Nanobody mutations against a DUF1307 domain-containing protein

The target is a DUF1307 domain-containing protein from Erysipelotrichaceae.

Target sequence: MRKLTYGLVVLVLLVSGCQSKTKSTTVCTIAQDEMKVTLTLDAEGDTITKLTQQATTDLQTSFDQGLLNEDSVKQSADAVKEKLSKLKGASYKYTLKKTTLDETSVFDLTKADIDELIDAKILEIEGSTEKGLSLKKSVANYKEQGLTCKTK

Starting nanobody, numbered sequentially along the chain: QVQLQESGGGLVQAGDSLRLSCTTSGSTFFPDAVGWFRQAPGEEREFGASISFGGSTNYADSVKGRFTISRDNAKNTVYLQMNSLKAEDTAVYYCAAYRFEWIDFPIRKLYWGQGTQVTVSS

Predicted structure:
């Protein structure tokens, strides 16, 4: 009786000392040449629970050079939309107005299957864990790519 | 970083066939669209063909029915099969890839290869 009660108290103290689940939002941004990207990372502790990617691309130069046209951009974006629609927790939408492409991708990582994202080449293994996607590793990766990240 | 390498160009006779390859390398790269463009001497670069990740294709009228674009996503390679070649198909052929990386590489860029010469003699 007393040893079980003592054991439970010790176990509770050890477990409670090991976990902290602070909710946070980190916004990472970059603007270069023809493109602006904003990533919004919602996390609990070090685990990202939701990632929103917003991109605005000026395609004027690519259209002027004949590299892209409205049809090829829409075909590609529609294919991305279909691909993400088949993945749990993922969605994609876009608008194309003249030469401006606006895209939004949302990944609800509480619903997503990380192995499915890796198989689809959306996520590399370096940022992932068996528990999900690390906030610290992801922010470090984005900073190496030149993004500026701020926690709200 | 993404690198594109064209191969398969050369000198052929009118009526012959060639297959061009465009291979991507470097870090993890998964282009949403890959296209072939060409530039004849003294001309502006022009669109030839494109393929989306899902396999949807688009062709310029001048090559429609003679050229076929395809992709092997496991090899990060796009092919241009060129049949019934004509002297007017003589050009430097460039591949271009529009890179979209969702989570790991959020920056989307248009990348060009260095080109491969195709010469069709009559």
């Amino acid at each position: 009786m007393r040893k079980l009660t003592y054991g439970l108290v010790v176990l509770v103290l050890l477990v409670s000392g090991c976990q902290s689940k602070t909710k946070s939002t980190t916004v990472c941004t970059i603007a270069q040449d023809e493109m602006k990207v904003t990533l919004t990372l919602d996390a609990e502790g070090d685990t990202i629970t939701k990632l929103t990617q917003q991109a605005t691309t000026d395609l004027q130069t690519s259209f002027d050079q004949g590299l892209l046209n409205e049809d090829s951009v829409k075909q590609s974006a529609d294919a991305v939309k279909e691909k993400l629609s088949k993945l749990k927790g993922a969605s994609y939408k876009y608008t194309l107005k003249k030469t401006t492409l606006d895209e939004t991708s949302v990944f609800d990582l509480t619903k997503a299957d990380i192995d499915e994202l890796i198989d689809a080449k959306i996520l590399e293994i370096e940022g992932s864990t068996e528990k999900g996607l690390s906030l610290k590793k992801s922010v470090a990766n984005y900073k190496e790519q030149g993004l500026t990240c701020k926690t709200k | 970083q993404v690198q594109l390498q064209e191969s398969g160009g050369g000198l052929v006779q009118a009526g012959d066939s060639l297959r061009l390859s465009c291979t991507t390398s470097g870090s993890t790269f998964f282009p949403d669209a890959v296209g072939w463009f060409r530039q004849a001497p003294g001309e502006e670069r022009e669109f030839g063909a494109s393929i989306s990740f899902g396999g949807s294709t688009n062709y310029a009228d001048s090559v429609k029915g003679r050229f076929t674009i395809s992709r092997d996503n496991a090899k990060n390679t796009v092919y241009l099969q060129m049949n019934s070649l004509k002297a007017e198909d003589t050009a430097v052929y460039y591949c271009a890839a529009y890179r979209f990386e969702w989570i790991d590489f959020p920056i989307r860029k248009l990348y060009w290869g260095q080109g491969t010469q195709v010469t069709v003699s009559s």

All structures and binding outcomes described here come from computation, and none has been measured.

1. The first mutant combines S50D in CDR2 with F100S in CDR3. Binder Ser50 grazes target Ser72, while Phe100 lies loosely against target Gln53, Val80, Tyr92, Glu103 and Ser105. Computed binding goes down, and the starting design remains the current lead. The mutant cannot be placed reliably; the added charge or the loss of the aromatic ring could be responsible.

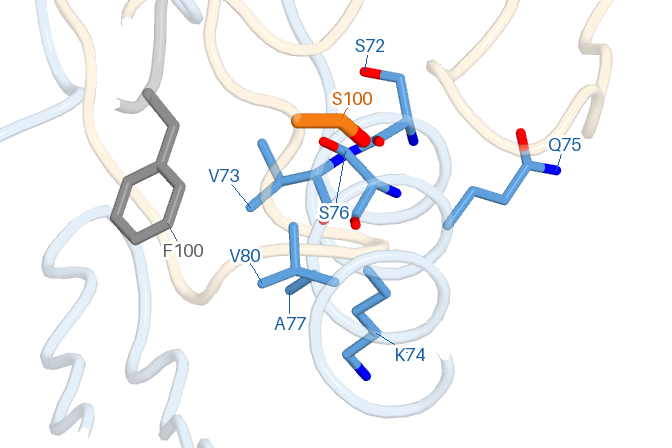
F100S overlaid on the earlier design's pose near target Ser72, Ser76 and Val80, with the old side chain gray, the new one orange and target residues blue. These views use one predicted model apiece and draw its polar contacts as dashes; the description keeps to bonds found in a majority of the models.

2. P31F changes a CDR1 proline with no consistent target contact, and F53W enlarges a CDR2 ring resting on target Lys83. Predicted affinity increases, and both mutations are carried forward in the current lead. Trp53 lies against target Ala79 and Phe31 brushes target Ser76, although binder Leu110 loses target Leu67. The two rings may cover this helix better, but their contributions cannot be separated.

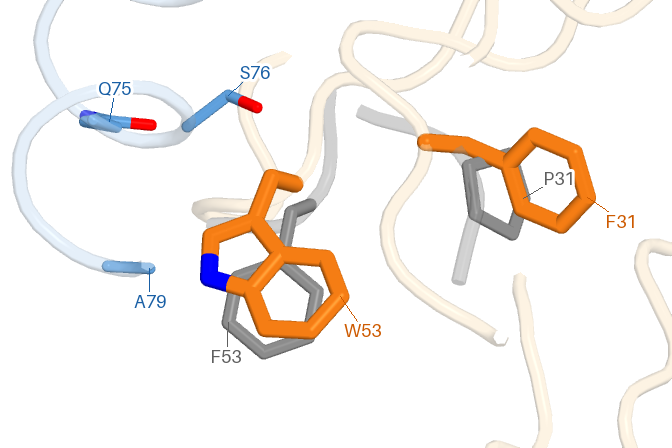
F53W and P31F beside target Gln75, Ser76 and Ala79, with the old binder overlaid on the new pose.

3. G26R and G54R replace two binder glycines, the first without a lasting target contact and the second just reaching target Gln75. The calculation strongly disfavors the pair. No dependable pose emerges. Long, charged side chains may crowd these loops or restrict backbone shapes that glycine permits.

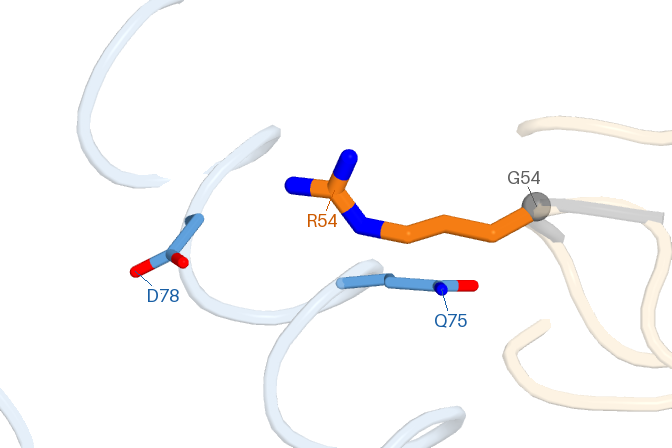
G54R overlaid on the earlier design's pose near target Gln75 and Asp78.

4. The next mutations are S50F and D104S. In the current lead, Ser50 hydrogen-bonds to the backbone of target Gly66 and touches target Leu67. Binder Asp104 bonds to the backbone of target Glu124, despite their like charges, and uses its own backbone to bond to target Asn141 and Gln145. Computed binding goes down sharply, and the pose is uncertain. Any relief of charge repulsion is apparently outweighed, perhaps by lost hydrogen bonds or an oversized ring at position 50.

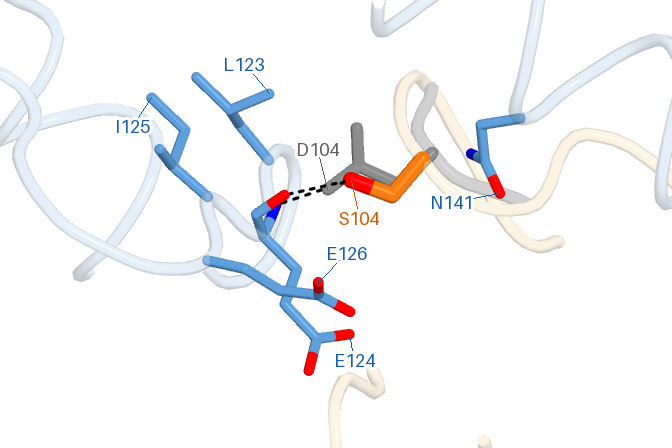
D104S beside target Leu123, Glu124, Ile125 and Asn141.

5. G54H puts a ring on the binder glycine near target Gln75, while I107S replaces a CDR3 isoleucine that leans on target Met35. Predicted affinity decreases. With no trustworthy pose, the cause is open, though this is another setback involving a large side chain at position 54.

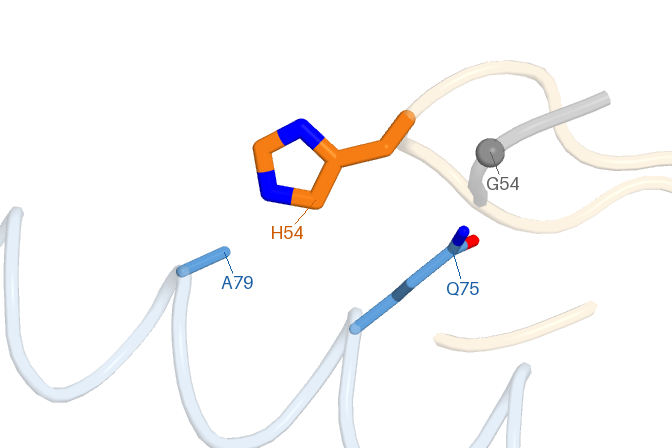
G54H near target Gln75 and Ala79.

6. This mutant pairs G35P with Y98G. Binder Gly35 skims target Leu67, and Tyr98 sits against target Leu59 and Leu68. Computed binding falls steeply, with no settled placement on the target. Removing the tyrosine probably uncovers the leucine patch, and proline may distort the strand that follows CDR1.

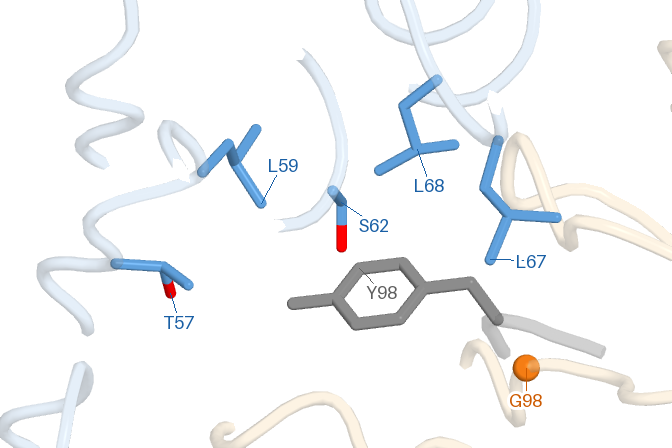
Y98G overlaid on the earlier design's pose among target Leu59, Ser62, Leu67 and Leu68.

7. W102R and R108Y both alter CDR3. Trp102 nestles among target Val80, Leu84 and Ile122, while Arg108 touches target Leu101 and forms a salt bridge with target Glu103. The mutant is heavily disfavored by the calculation and yields no reliable structure for the complex. A charge is likely unwelcome in the tryptophan's nonpolar site, and tyrosine cannot supply the ion pair.

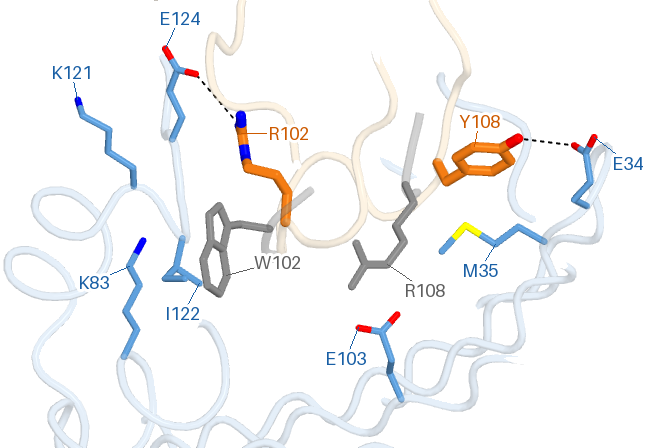
W102R and R108Y, with target Met35, Lys83, Glu103 and Ile122.

8. P106E replaces a binder proline lying against target Leu39 and Gln53, and I107M replaces its neighbor, which contacts target Met35. Predicted affinity decreases. Glu106 finds no stable partner and Met107 meets target Val37. Binder Phe100 gains target Ala77, but Trp102 loses target Leu84 and Ile122, and Trp53 loses target Ala79. These wider shifts suggest that proline may help hold CDR3 in register.

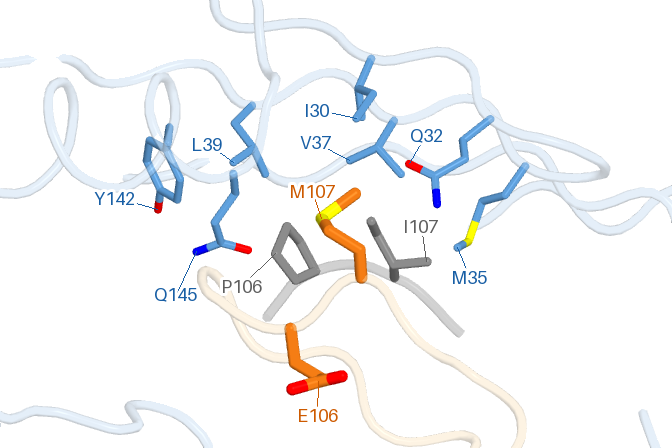
I107M and P106E near target Met35, Val37, Leu39 and Tyr142.

9. S52D adds a charge where the binder meets target Ser72, and R108P removes the arginine that contacts target Leu101 and pairs with target Glu103. Computed binding goes down. The pose is unresolved, but losing the salt bridge is a plausible cause, as is strain from a new proline in the loop.

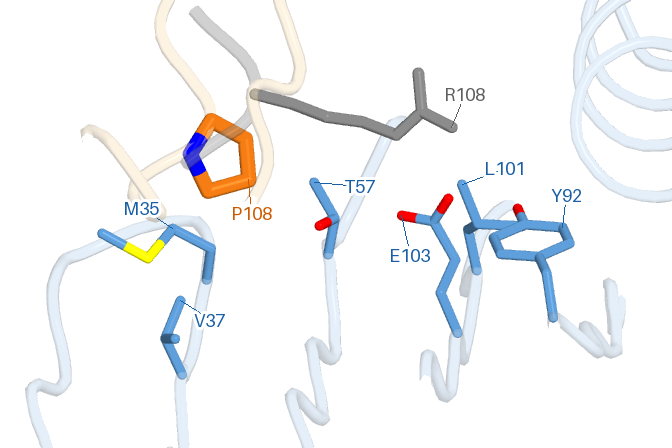
R108P near target Thr57, Leu101 and Glu103.

10. Y98W enlarges the binder ring on target Leu59 and Leu68, while W102L shrinks the side chain among target Val80, Leu84 and Ile122. Predicted affinity decreases greatly, and no convincing pose is found. Both replacements are hydrophobic, which suggests that at least one of these sites also demands a particular size and shape.

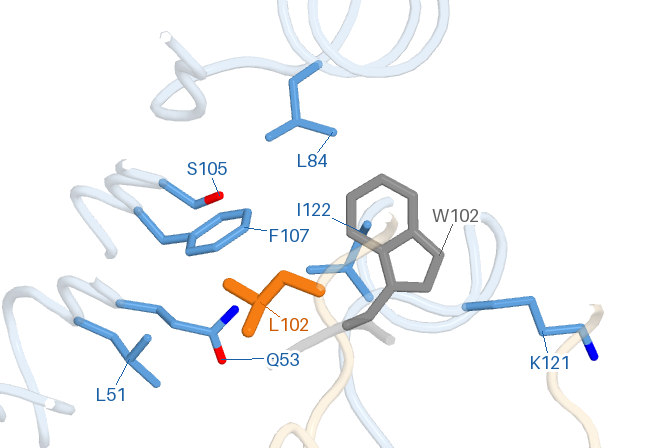
W102L among target Leu51, Leu84, Phe107 and Ile122.

11. S27D changes a binder serine at the edge of target Glu124, and R108N changes the arginine beside target Leu101 and Glu103. The calculation disfavors this mutant. Asp27 makes no regular contact, and Asn108 only grazes target Gln32. Binder Lys109 gains target Met35 while Pro106 loses target Leu39. The missing salt bridge may explain the decline, as may repulsion between Asp27 and target Glu124.

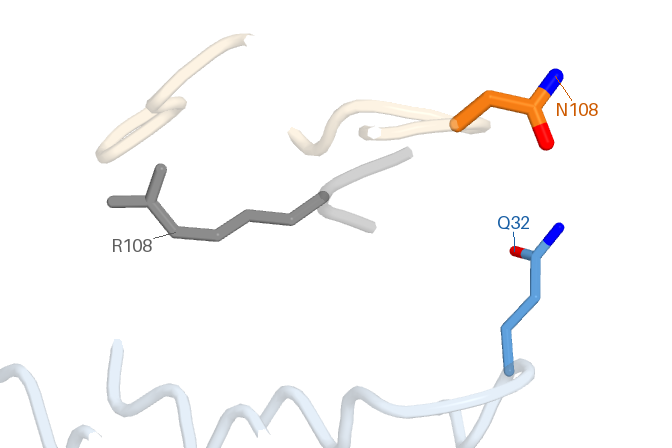
R108N near target Gln32, with the old binder overlaid on the new pose.

12. D32K reverses the charge of a CDR1 residue hydrogen-bonded to target Ser76, and I107V trims the side chain on target Met35. Computed binding goes down by a wide margin, leaving the pose in doubt. The charge reversal is the more drastic change and could break the bond to the serine, but it is not tested alone.

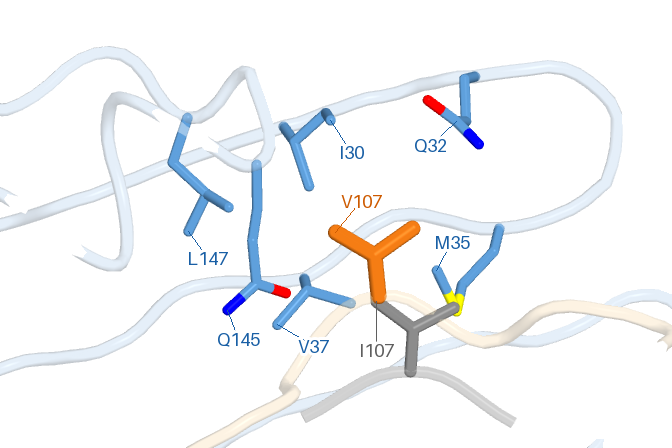
I107V near target Ile30, Met35 and Val37.

13. T28S removes a methyl group from a binder residue in light contact with target Lys121. S50T adds one to the serine that bonds to target Gly66 and touches target Leu67. Predicted affinity decreases. Ser28 has no persistent partner, and Thr50 keeps both serine contacts. Binder Pro106 and Ile107 gain target Leu147 and Ile30, respectively, but Asn58 loses its bond to target Gly66, and both Phe30 and Trp102 lose target Val80. Even one extra methyl at position 50 may shift how the binder sits.

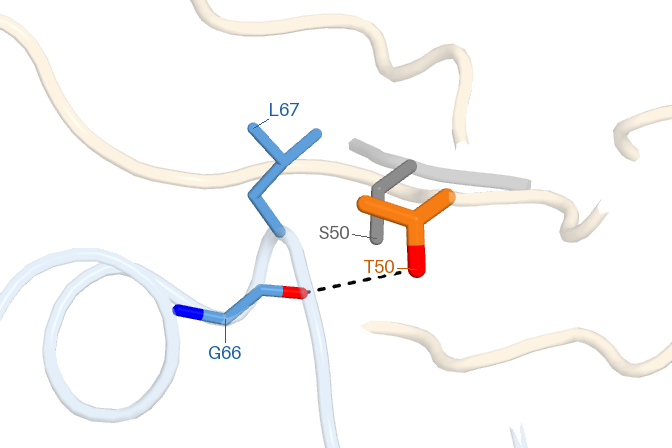
S50T beside target Gly66 and Leu67.

14. S52Y enlarges the binder residue against target Ser72, while I107G removes the side chain resting on target Met35. Computed binding goes up, and the current lead takes on both mutations. Tyr52 keeps the Ser72 contact, reaches target Leu67 and hydrogen-bonds to the backbone of target Gly66. Gly107 only skims target Met35, Val37 and Gln53. The tyrosine's added contacts offer a likely explanation, although glycine could also help CDR3 settle.

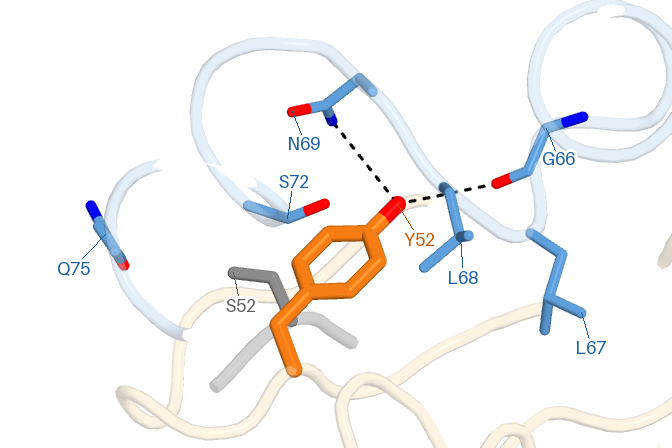
S52Y beside target Gly66, Leu67, Asn69 and Ser72.

15. Y98R replaces the binder ring on target Leu59 and Leu68, and F105L replaces the one on target Gln145. Predicted affinity drops markedly. Leu105 retains its partner, whereas Arg98 makes only glancing contact with target Thr57, Leu59, Ser62 and Leu68. Poorer coverage of the leucines is the more evident cost, consistent with the earlier results at position 98.

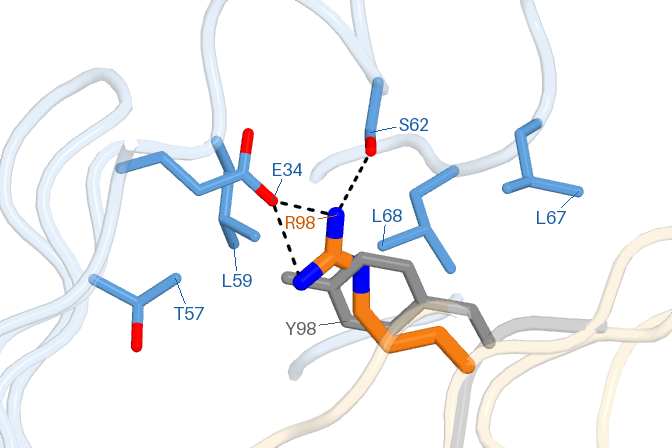
Y98R among target Thr57, Leu59, Ser62 and Leu68.

16. G35S adds a small side chain near target Leu67. Y52F removes the hydroxyl from the binder tyrosine that bonds to target Gly66 and contacts target Leu67 and Ser72. The pair is disfavored by the calculation. Ser35 still just reaches Leu67, and Phe52 keeps only Ser72. Binder Ala33 and Ser50 lose target Leu67 and Phe47 loses target Gln65, although Leu110 regains target Leu67 and Tyr98 bonds to target Ser62. The hydroxyl may anchor this region, or Ser35 may disturb it.

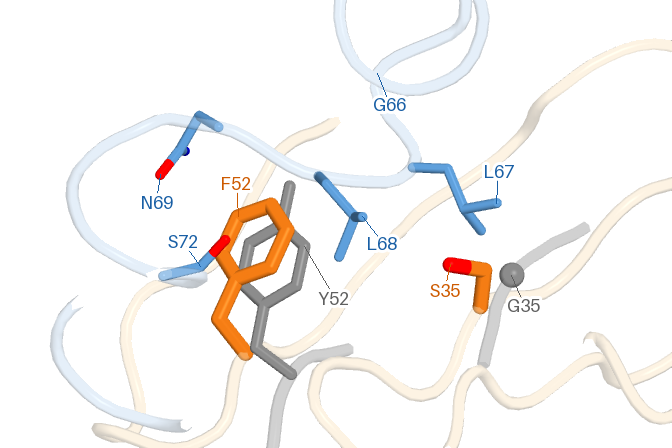
Y52F and G35S near target Gly66, Leu67 and Ser72.

17. Y52R replaces the same tyrosine at target Gly66, Leu67 and Ser72, while K109Y changes a binder lysine that brushes target Gln145. Computed binding goes down substantially, and the mutant has no well-defined pose. A flexible, charged arginine probably cannot reproduce the tyrosine's combination of ring contact and hydrogen bond, though K109Y may contribute.

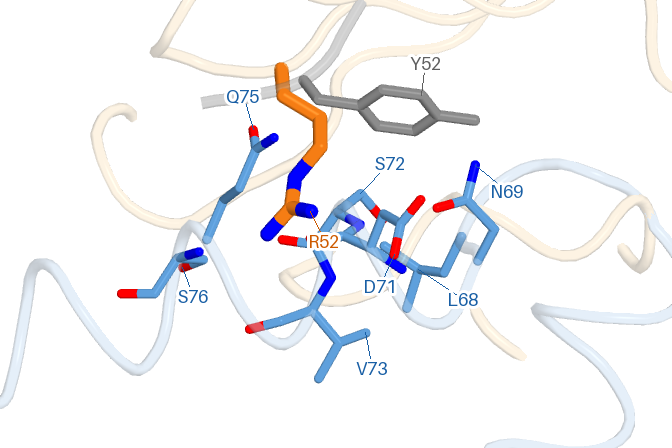
Y52R overlaid on the earlier design's pose near target Asn69, Asp71 and Ser72.

18. V34M changes a CDR1 residue with no sustained target contact, and F100Y adds a hydroxyl to the binder ring against target Glu103. Predicted affinity increases, and both mutations join the current lead. Tyr100 hydrogen-bonds to target Gln53 and lies against target Ala55, Tyr92 and Glu103. Binder Gln1 gains a backbone bond to target Glu124, and Arg108 gains contact with target Thr57. Tyrosine seems suited to this partly polar surface; Met34 still has no steady partner, so any effect it has is probably indirect.

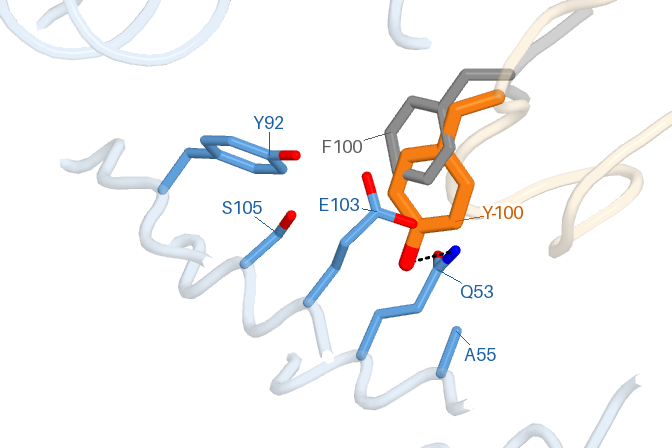
F100Y among target Gln53, Ala55, Tyr92, Glu103 and Ser105.

The best design overall is mutant 18, carrying P31F, V34M, S52Y, F53W, F100Y and I107G. Its predicted affinity is far above that of the start, and its interface is modelled with confidence.

Final sequence: QVQLQESGGGLVQAGDSLRLSCTTSGSTFFFDAMGWFRQAPGEEREFGASIYWGGSTNYADSVKGRFTISRDNAKNTVYLQMNSLKAEDTAVYYCAAYRYEWIDFPGRKLYWGQGTQVTVSS

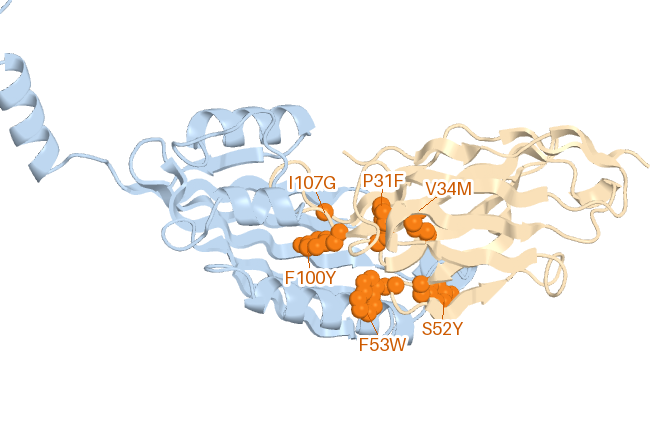
The final complex, with the target pale blue, the binder pale orange and side chains that differ from the start as orange spheres.

The predictions favor a binder whose CDR3 covers the target's hydrophobic surface with closely fitted side chains. Binder Trp102 lies against target Val80, Leu84, Phe107 and Ile122; Ile103 against target Leu51, Phe107 and Leu123; and Pro106 against target Val37, Leu39 and Tyr142. Polar contacts accompany this core: binder Tyr100 bonds to target Gln53, Asp104 to the backbone of target Glu124, and Arg108 pairs with target Glu103. Position 107 can do without a side chain.

Around target Gly66 and Leu67, the predictions favor hydrogen-bond donors and aromatic rings: a small serine at binder position 50, tyrosine at 52 and asparagine at 58 all bond to the Gly66 backbone, while Tyr98 covers target Leu59, Leu67 and Leu68. Along the target helix from Gln75 to Lys83, the favored design presents rings at binder positions 29, 30 and 53, with Asp32 bonded to target Ser76.

The calculations argue against charges at binder positions 52, 98, 102 and 106, larger residues at 35, 50 and 54, changing the size of Tyr98 or Trp102, and removing Arg108. Because every mutant carries two mutations, these preferences for individual positions remain inferences.